# Tuning a minibinder against a GIY-YIG nuclease family protein

The starting design is a 90-residue helical minibinder, set against a GIY-YIG nuclease family protein from Bacteroidota.

Target sequence: MKGYTYILECCDGSFYTGSTKYLATRMEQHFSGNGPKYTRDRLPVKLVYFEVHQHIGIAFEREHQIKKWSRAKKIALIT

Starting binder: QEFLETFYVSAGFGSLNSRMEKLFNELKKKYPKAYNAILKEMSKDKKMSRKKFFKILREYVKEDEEKESIFVAYMINIYNAYEQKLKELQ

Predicted structure:
């Protein structure tokens, strides 16, 4: 089952990193205010980056790698 | 692979407009009913709610495969631009 690692840009300019098996469904959850508190409190959000991996476990590990990165490093990945 | 490279450069930073247009135009051809239904709703005087936006979108995009997911992400970005435009007109 493929997995997705993604980055959202929030309304305050901050980044949220996540992973999911179902990217469209997860985007709908964030967009509709049914996501975690961080993005729910910072709507609107937009998808600025994603990666496809062979398995959700790989996507999850990648999420946690990216979460530790500085803002500058996240911007470099996005652009 | 190619989608990763397409999305590697952020749409939100302005340098991606031509690449976004090309990808969007291809995905628009795949989901013309969804695209046109949302544009028709955007042309109305009454603001389309986020709930209505997804109700319309989900009528035509039911799968959660890679291409469907990318199309949904673009349509969300289009809705965000629409919502921002309406705020500026108020």
């Amino acid at each position: 089952m493929k997995g997705y690692t993604y980055i959202l840009e929030c309304c305050d300019g901050s980044f949220y990193t996540g992973s999911t098996k179902y990217l469209a469904t997860r985007m709908e959850q964030h967009f509709s205010g049914n996501g975690p508190k961080y993005t729910r409190d910072r709507l609107p959000v937009k998808l600025v980056y994603f990666e496809v991996h062979q398995h959700i476990g790989i996507a999850f590990e990648r999420e946690h790698q990216i979460k530790k990165w500085s803002r500058a490093k996240k911007i470099a990945l996005i652009t | 692979q190619e989608f990763l490279e397409t999305f590697y450069v952020s749409a939100g930073f302005g340098s991606l407009n031509s690449r976004m247009e090309k990808l969007f135009n291809e995905l628009k051809k795949k989901y013309p009913k969804a695209y046109n239904a949302i544009l028709k709703e955007m042309s109305k005087d009454k603001k389309m709610s986020r709930k209505k936006f997804f109700k319309i979108l989900r009528e035509y995009v039911k799968e959660d495969e890679e291409k469907e997911s990318i199309f949904v992400a673009y349509m969300i970005n289009i809705y965000n631009a629409y919502e921002q435009k309406l705020k500026e007109l108020q």

The binder's helix 5 lies across target helix residues Leu23, Ala24, Met27 and Phe31 and strand residues Leu47, Phe50 and Val52. From helix 4, Phe54 rests against target Glu28 and Arg58 forms a salt bridge with it. All structures and outcomes here come from a prediction model, so real binding may differ.

Each variant is built on, and compared with, the current lead, initially the starting design. Substitutions are always in the binder.

## 1. Thr6 and Phe7

What happens with serine in place of Thr6 and leucine in place of Phe7?

Predicted affinity increases, and this variant becomes the current lead. Neither helix 1 position holds a steady target contact before or after, so the effect is probably indirect. The binder repositions: Ser10 hydrogen-bonds through its backbone to target Lys46 and binder Leu23 meets target Phe50, while Asp64 leaves target Tyr22 and Thr25.

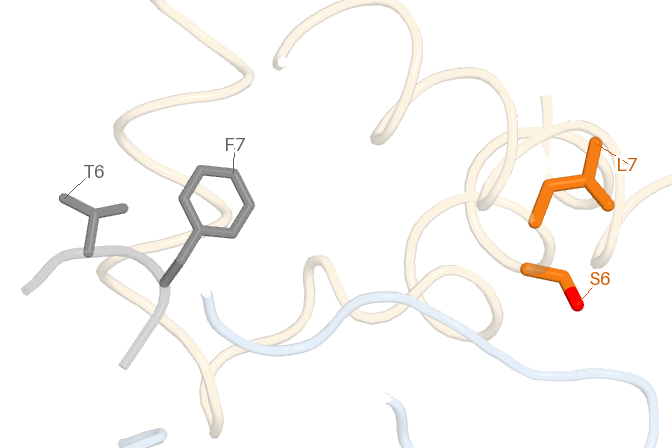
Leu7 and Ser6, with the old binder overlaid on the new pose, old side chains gray, new ones orange and no target residue (otherwise blue) near enough to draw. These views use one predicted model apiece and draw its polar contacts as dashes; the description keeps to bonds found in a majority of the models.

## 2. Phe54, Ser69 and Ile76

How does the binder fare with histidine in place of Phe54, isoleucine in place of Ser69 and methionine in place of Ile76?

It ranks far lower, and no reliable pose emerges. Phe54 had covered target Glu28, while in helix 5 Ser69 grazed target Ala24 and Ile76 sat against Met27, Glu28 and Phe31. Any of the substitutions could disturb this fit.

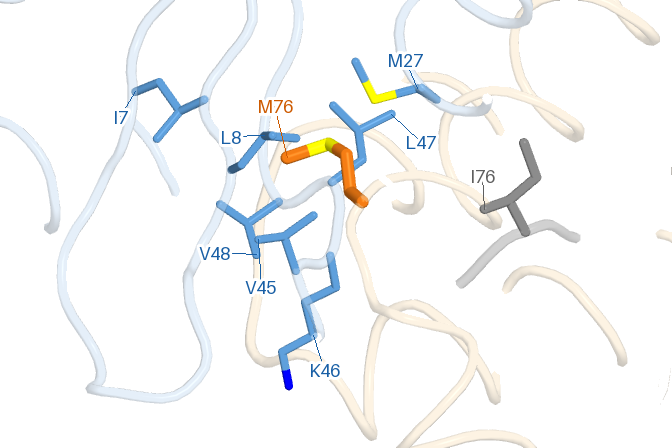
Methionine at 76, overlaid on the earlier pose, with target residues including Met27, Val45 and Leu47.

## 3. Asn17 and Met20

What follows from serine in place of both Asn17 and Met20 in helix 2?

The modelled interface deteriorates. Asn17 only brushed target Val48 and Ile78, and Ser17 reaches Thr79 instead. Met20 lay against target Leu47 and Val48, a hydrophobic contact that small, polar serine gives up, plausibly at a cost.

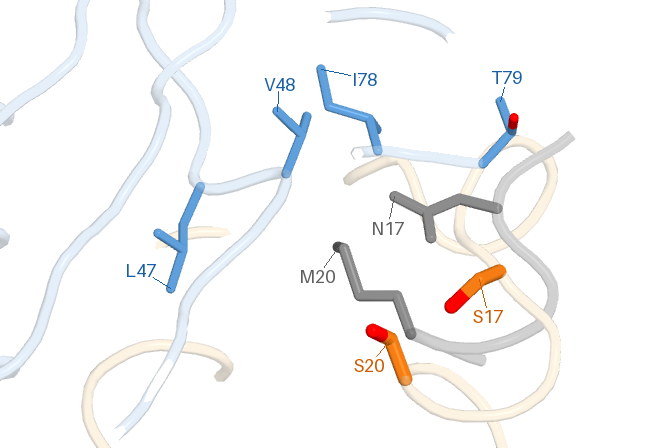
Ser20 and Ser17 with target Leu47, Val48, Ile78 and Thr79.

## 4. Arg50 and Glu63

What about serine in place of Arg50 and glutamine in place of Glu63?

The calculation disfavors the pair. Arg50, in helix 4, laid its long side chain against target Phe31, which serine does not reach. Loop position 63 skims target Ala24 either way. The pose also moves, costing Ser10 its hydrogen bond to target Lys46.

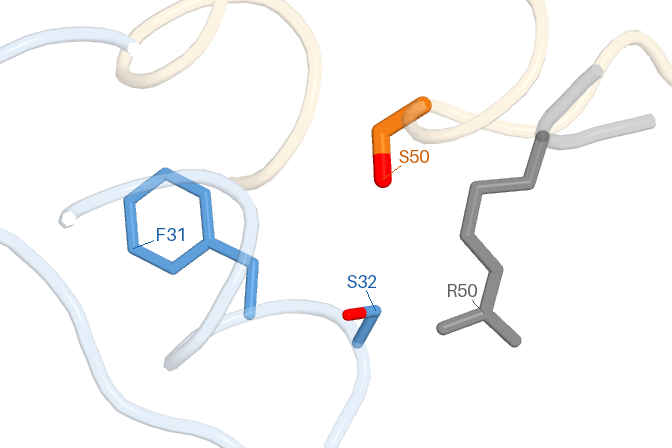
Serine at 50 with target Phe31 and Ser32.

## 5. Gln1, Arg19 and Phe54

What comes of aspartate in place of Gln1, glutamine in place of Arg19 and tyrosine in place of Phe54?

The variant ranks higher and becomes the current lead. Position 1 stays clear of the target, and helix 2's position 19 loses its hydrogen bonds to the backbone of target Leu77 and Thr79. Tyr54 keeps an aromatic ring against target Glu28.

As the binder resettles, Glu63 hydrogen-bonds to target Thr25, Ser69 bonds to the backbone of target Leu23, and Asn77 meets target Phe31. These gains may outweigh the lost helix 2 contacts, though no single substitution can take the credit.

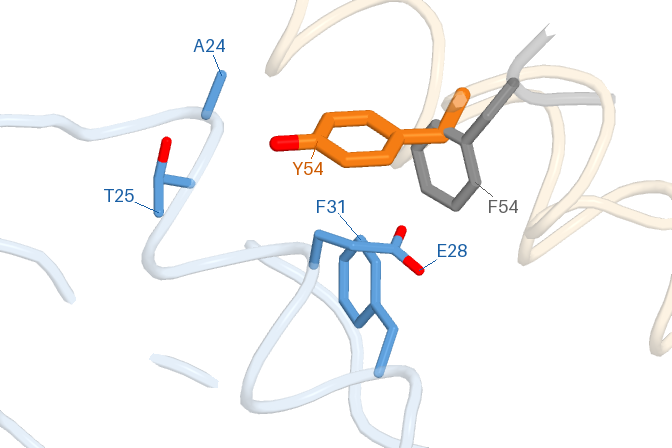
Tyrosine at 54 with target Ala24, Thr25, Glu28 and Phe31.

## 6. Leu7, Lys51 and Asn77

How do methionine in place of Leu7, asparagine in place of Lys51 and methionine in place of Asn77 perform?

Predicted affinity decreases sharply. Position 7 remains uninvolved, and helix 4's position 51 loses a glancing contact with target Glu28. In helix 5, Asn77 touched target Phe31 and Leu47 and hydrogen-bonded to the Leu47 backbone. Methionine lacks that amide and keeps only the packing against Leu47. Asn80 also loses its bond to target Val45, suggesting that this strand edge needs polar partners.

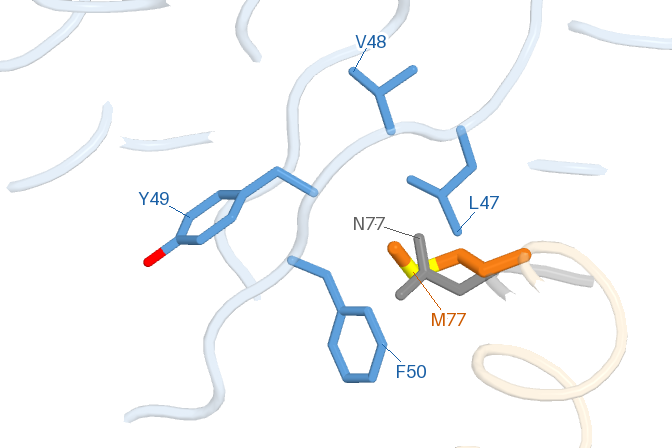
Methionine at 77, with the old binder overlaid on the new pose, near target Leu47, Val48, Tyr49 and Phe50.

## 7. Phe3 and Tyr54

What is the effect of tyrosine in place of Phe3 and serine in place of Tyr54?

The ranking is essentially unchanged, and the current lead stays. Position 3, in helix 1, has no lasting target contact. Ser54 trades ring packing for a hydrogen bond to target Glu28, and Arg58 moves against that glutamate, perhaps compensating for the missing ring.

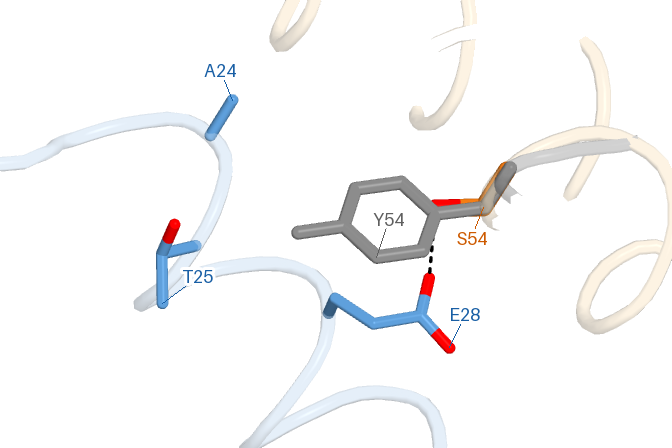
Serine at 54 with target Ala24, Thr25 and Glu28.

## 8. Leu4 and Tyr8

What results from alanine in place of Leu4 and phenylalanine in place of Tyr8?

These substitutions are predicted to impair binding severely. Neither helix 1 position touches the target steadily, before or after, yet the pose changes and Glu63 loses its hold on target Ala24 and Thr25. The original residues may support the binder's own fold.

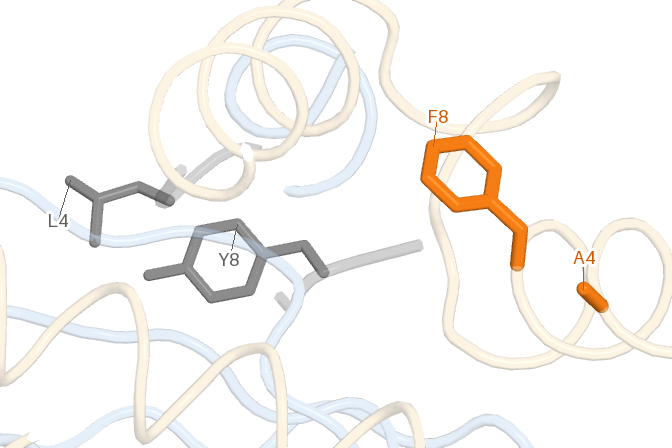
Phe8 and Ala4, with the old binder overlaid on the new pose and no target residue near enough to draw.

## 9. Tyr8 and Ile76

Where do leucine in place of Tyr8 and methionine in place of Ile76 leave the design?

It ranks much lower. In an altered pose, Leu8 finds target Phe50. Met76 retains target Glu28 and Phe31 but loses Met27, so branched isoleucine may fill this hydrophobic patch better than flexible methionine. Replacing Tyr8 could also be responsible.

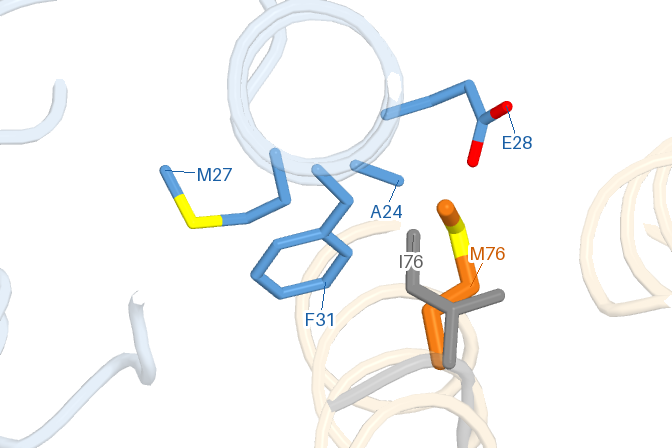
Methionine at 76 with target Ala24, Met27, Glu28 and Phe31.

## 10. Val72 and Ala73

What happens with serine in place of Val72 and isoleucine in place of Ala73, both in helix 5?

The modelled interface deteriorates markedly. Ser72 gives up valine's contact with target Ala24. Ile73 keeps alanine's partners, target Leu23 and Ala24, and adds Tyr4, Met27 and Phe50. Its bulk may wedge the helix out of place, since the binder shifts and Arg50 loses both a salt bridge to target Glu28 and its contact with Phe31.

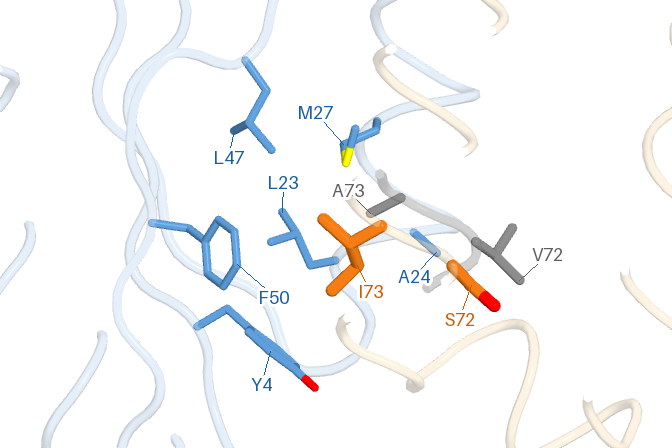
Ile73 and Ser72 with target Tyr4, Leu23, Ala24, Met27, Leu47 and Phe50.

## 11. Leu7, Ile76 and Gln84

How does the binder respond to tyrosine in place of both Leu7 and Ile76, with serine in place of Gln84?

The calculation strongly disfavors this variant. Tyr7 stays off the target, and Ser84, in helix 5, only grazes the target's Pro44, where glutamine rested. Tyr76 keeps isoleucine's partners and adds target Ala24, but its ring may be too large. The pose shifts, breaking Arg50's salt bridge to target Glu28 and Ser69's bond to target Leu23.

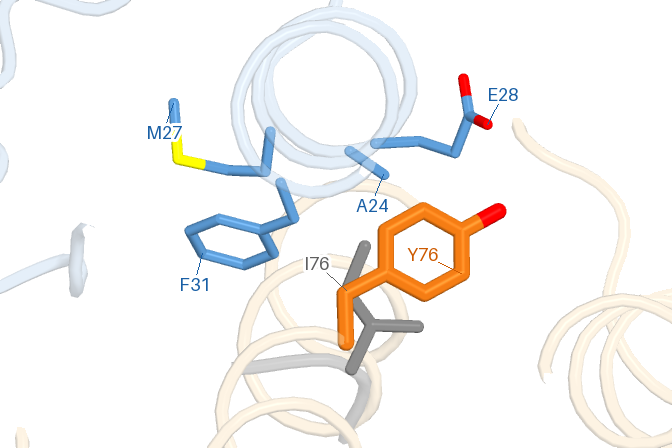
Tyrosine at 76 with target Ala24, Met27, Glu28 and Phe31.

## 12. Tyr8, Lys51 and Ile76

What about arginine in place of Tyr8, histidine in place of Lys51 and threonine in place of Ile76?

The variant ranks far lower, with no dependable placement on the target. Tyr8 had no steady contact and Lys51 merely brushed target Glu28. Threonine is branched like isoleucine but smaller and polar, probably a poor match for target Met27 and Phe31, although its effect is not isolated.

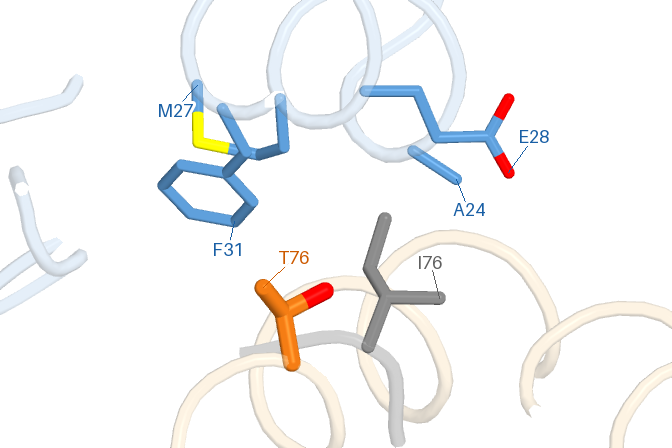
Threonine at 76 with target Ala24, Met27, Glu28 and Phe31.

## 13. Leu4 and Arg58

What follows from histidine in place of Leu4 and tryptophan in place of Arg58?

Predicted affinity decreases greatly, and the pose becomes uncertain. Arg58 had hydrogen-bonded to target Thr25, a role that rigid, bulky tryptophan may be unable to fill. Leu4 had no steady target contact, but replacing it could matter indirectly.

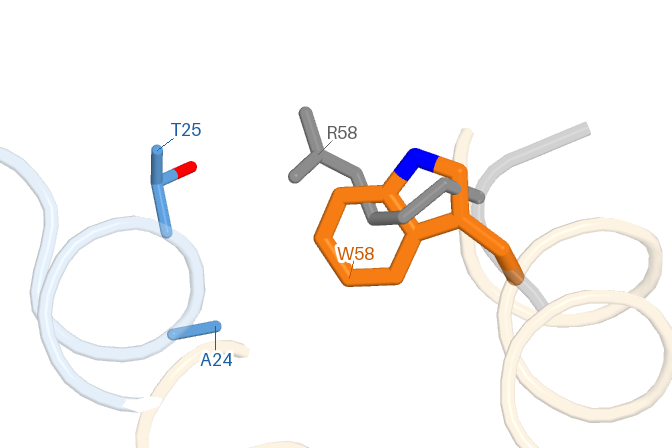
Tryptophan at 58 with target Ala24 and Thr25.

## 14. Tyr54, Ser69 and Gln84

How do aspartate in place of Tyr54, isoleucine in place of Ser69 and valine in place of Gln84 fare?

They are heavily disfavored, and the model finds no convincing pose. Aspartate would bring a negative charge beside target Glu28. Isoleucine lacks the hydroxyl that lets Ser69 bond to the backbone of target Leu23, and valine may fall short of target Pro44. Each is a plausible cause.

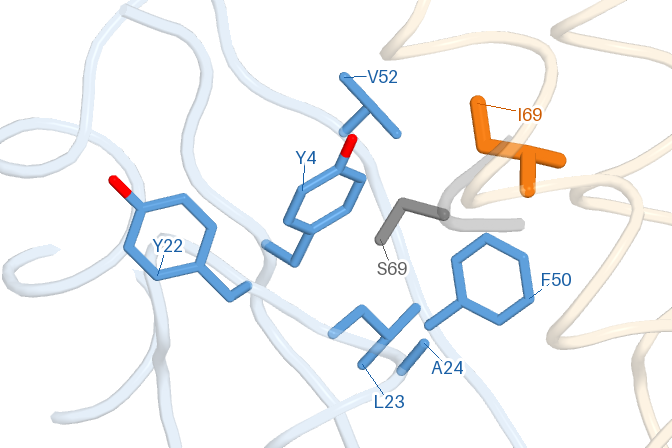
Isoleucine at 69 with target Tyr4, Tyr22, Leu23, Ala24, Phe50 and Val52.

## 15. Gly12 and Met48

What comes of serine in place of Gly12 and isoleucine in place of Met48?

The pair is predicted to improve binding, making this variant the current lead. Position 12, in helix 1, and position 48, in a loop, have no steady target contact before or after. Both new residues are less flexible and might steady the binder, but the contacts do not explain the gain.

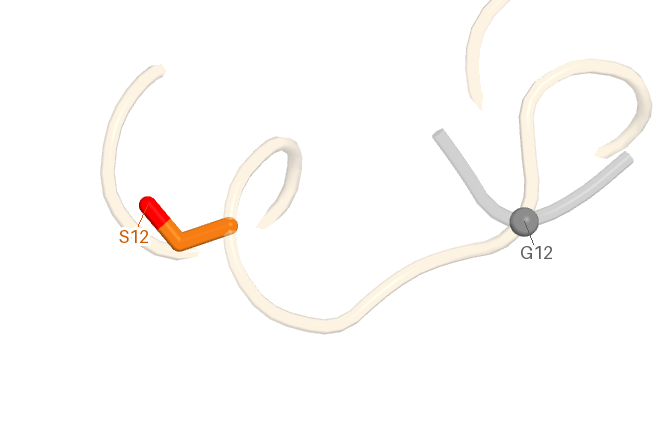
Serine at 12, with the old binder overlaid on the new pose and no target residue near enough to draw.

## 16. Leu4, Ser43 and Tyr54

What results from serine in place of both Leu4 and Tyr54, with alanine in place of Ser43?

The variant ranks lower. Ser4 now touches target Tyr49 and Glu51, and Phe3 pairs with the backbone of target Val52. Position 43, in helix 3, stays away from the target. Ser54 hydrogen-bonds to target Glu28, but Arg58 releases target Thr25. Since Ser54 was tolerated in variant 7, suspicion falls partly on losing Leu4.

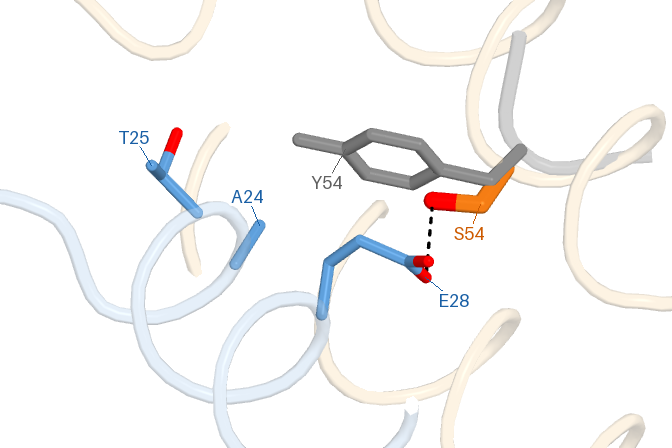
Serine at 54 with target Ala24, Thr25 and Glu28.

## 17. Glu2, Glu5 and Arg58

What is the effect of serine in place of Glu2, valine in place of Glu5 and leucine in place of Arg58?

The modelled interface deteriorates badly. Neither helix 1 glutamate engaged the target, whereas Ser2 hydrogen-bonds to target Val52 and His53, and Val5 pairs with the backbone of target Phe50. Nonpolar Leu58 loses arginine's bond to target Thr25. The new strand contacts apparently cannot make up for that loss or for any disruption of helix 1.

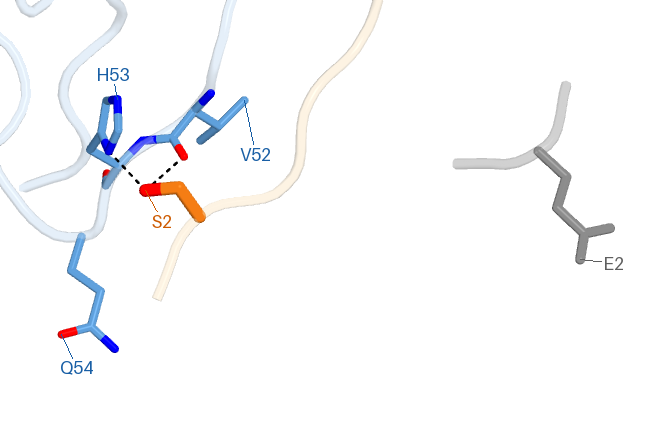
Serine at 2, with the old binder overlaid on the new pose, near target Val52, His53 and Gln54.

## 18. Leu4 and Tyr54

What happens with serine in place of both Leu4 and Tyr54 when Ser43 is kept?

Predicted affinity decreases steeply. Ser4 meets target Glu51, and Ser54 both touches and hydrogen-bonds to target Glu28. The binder shifts, Phe3 and Glu5 pair with the target strand, and Arg58 again loses target Thr25. Variant 16 differs only in having Ala43, which seems to soften the damage, perhaps by stabilizing helix 3.

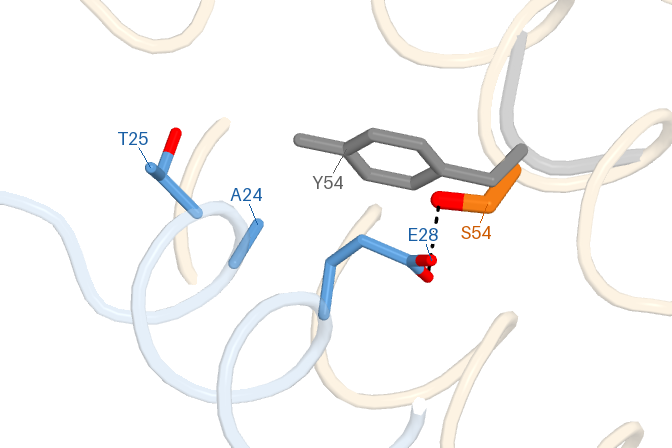
Serine at 54 with target Ala24, Thr25 and Glu28.

## 19. Lys51 and Val72

How do proline in place of Lys51 and methionine in place of Val72 perform?

This variant ranks far below the current lead. Met72 still rests on target Ala24, while Pro51 loses lysine's light contacts with target Glu28 and Ser32. Proline may distort helix 4, which would explain why Arg50 leaves target Glu28 and Phe31 and Arg58 leaves Thr25.

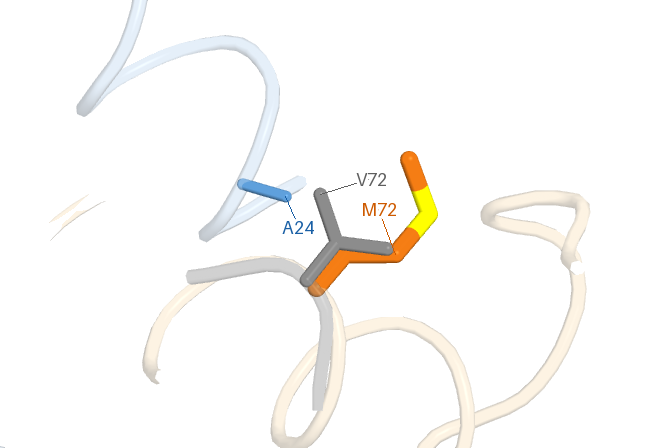
Methionine at 72 with target Ala24.

## The resulting design

Variant 15 is the best overall, ranking far above the start with a confidently predicted interface. It carries Asp1, Ser6, Leu7, Ser12, Gln19, Ile48 and Tyr54, of which only Tyr54 steadily contacts the target.

Final binder: DEFLESLYVSASFGSLNSQMEKLFNELKKKYPKAYNAILKEMSKDKKISRKKFYKILREYVKEDEEKESIFVAYMINIYNAYEQKLKELQ

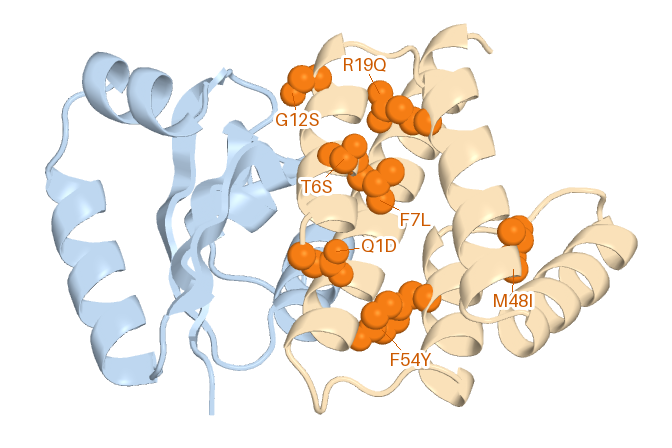
The final complex, with the target pale blue, the binder pale orange and side chains that differ from the start as orange spheres.

## What this target wants

The predictions favor a closely fitted helix 5, with small Ala73 against target Leu23 and Ala24, Val72 on Ala24, Ile70 on Phe50, and branched, hydrophobic Ile76 on Met27 and Phe31. Around this core they favor polar groups that reach the target backbone: Ser69 to Leu23, Asn77 to Leu47, Asn80 to Val45, and loop residue Glu63 to Leu23, Ala24 and Thr25.

In helix 4, they favor long, basic side chains, Arg50 for target Glu28 and Phe31 and Arg58 for Thr25. Tyrosine suits position 54, although serine can be tolerated.

Most substitutions were tested in groups, so individual blame remains an inference. Even so, the predictions argue against bulk at 69 or 73, replacing Ile76, an acid facing target Glu28, proline in helix 4, and disturbing the binder's Leu4 or Tyr8. They also do not favor adding contacts along the target strand at the expense of those at its Thr25, Glu28 and Phe31.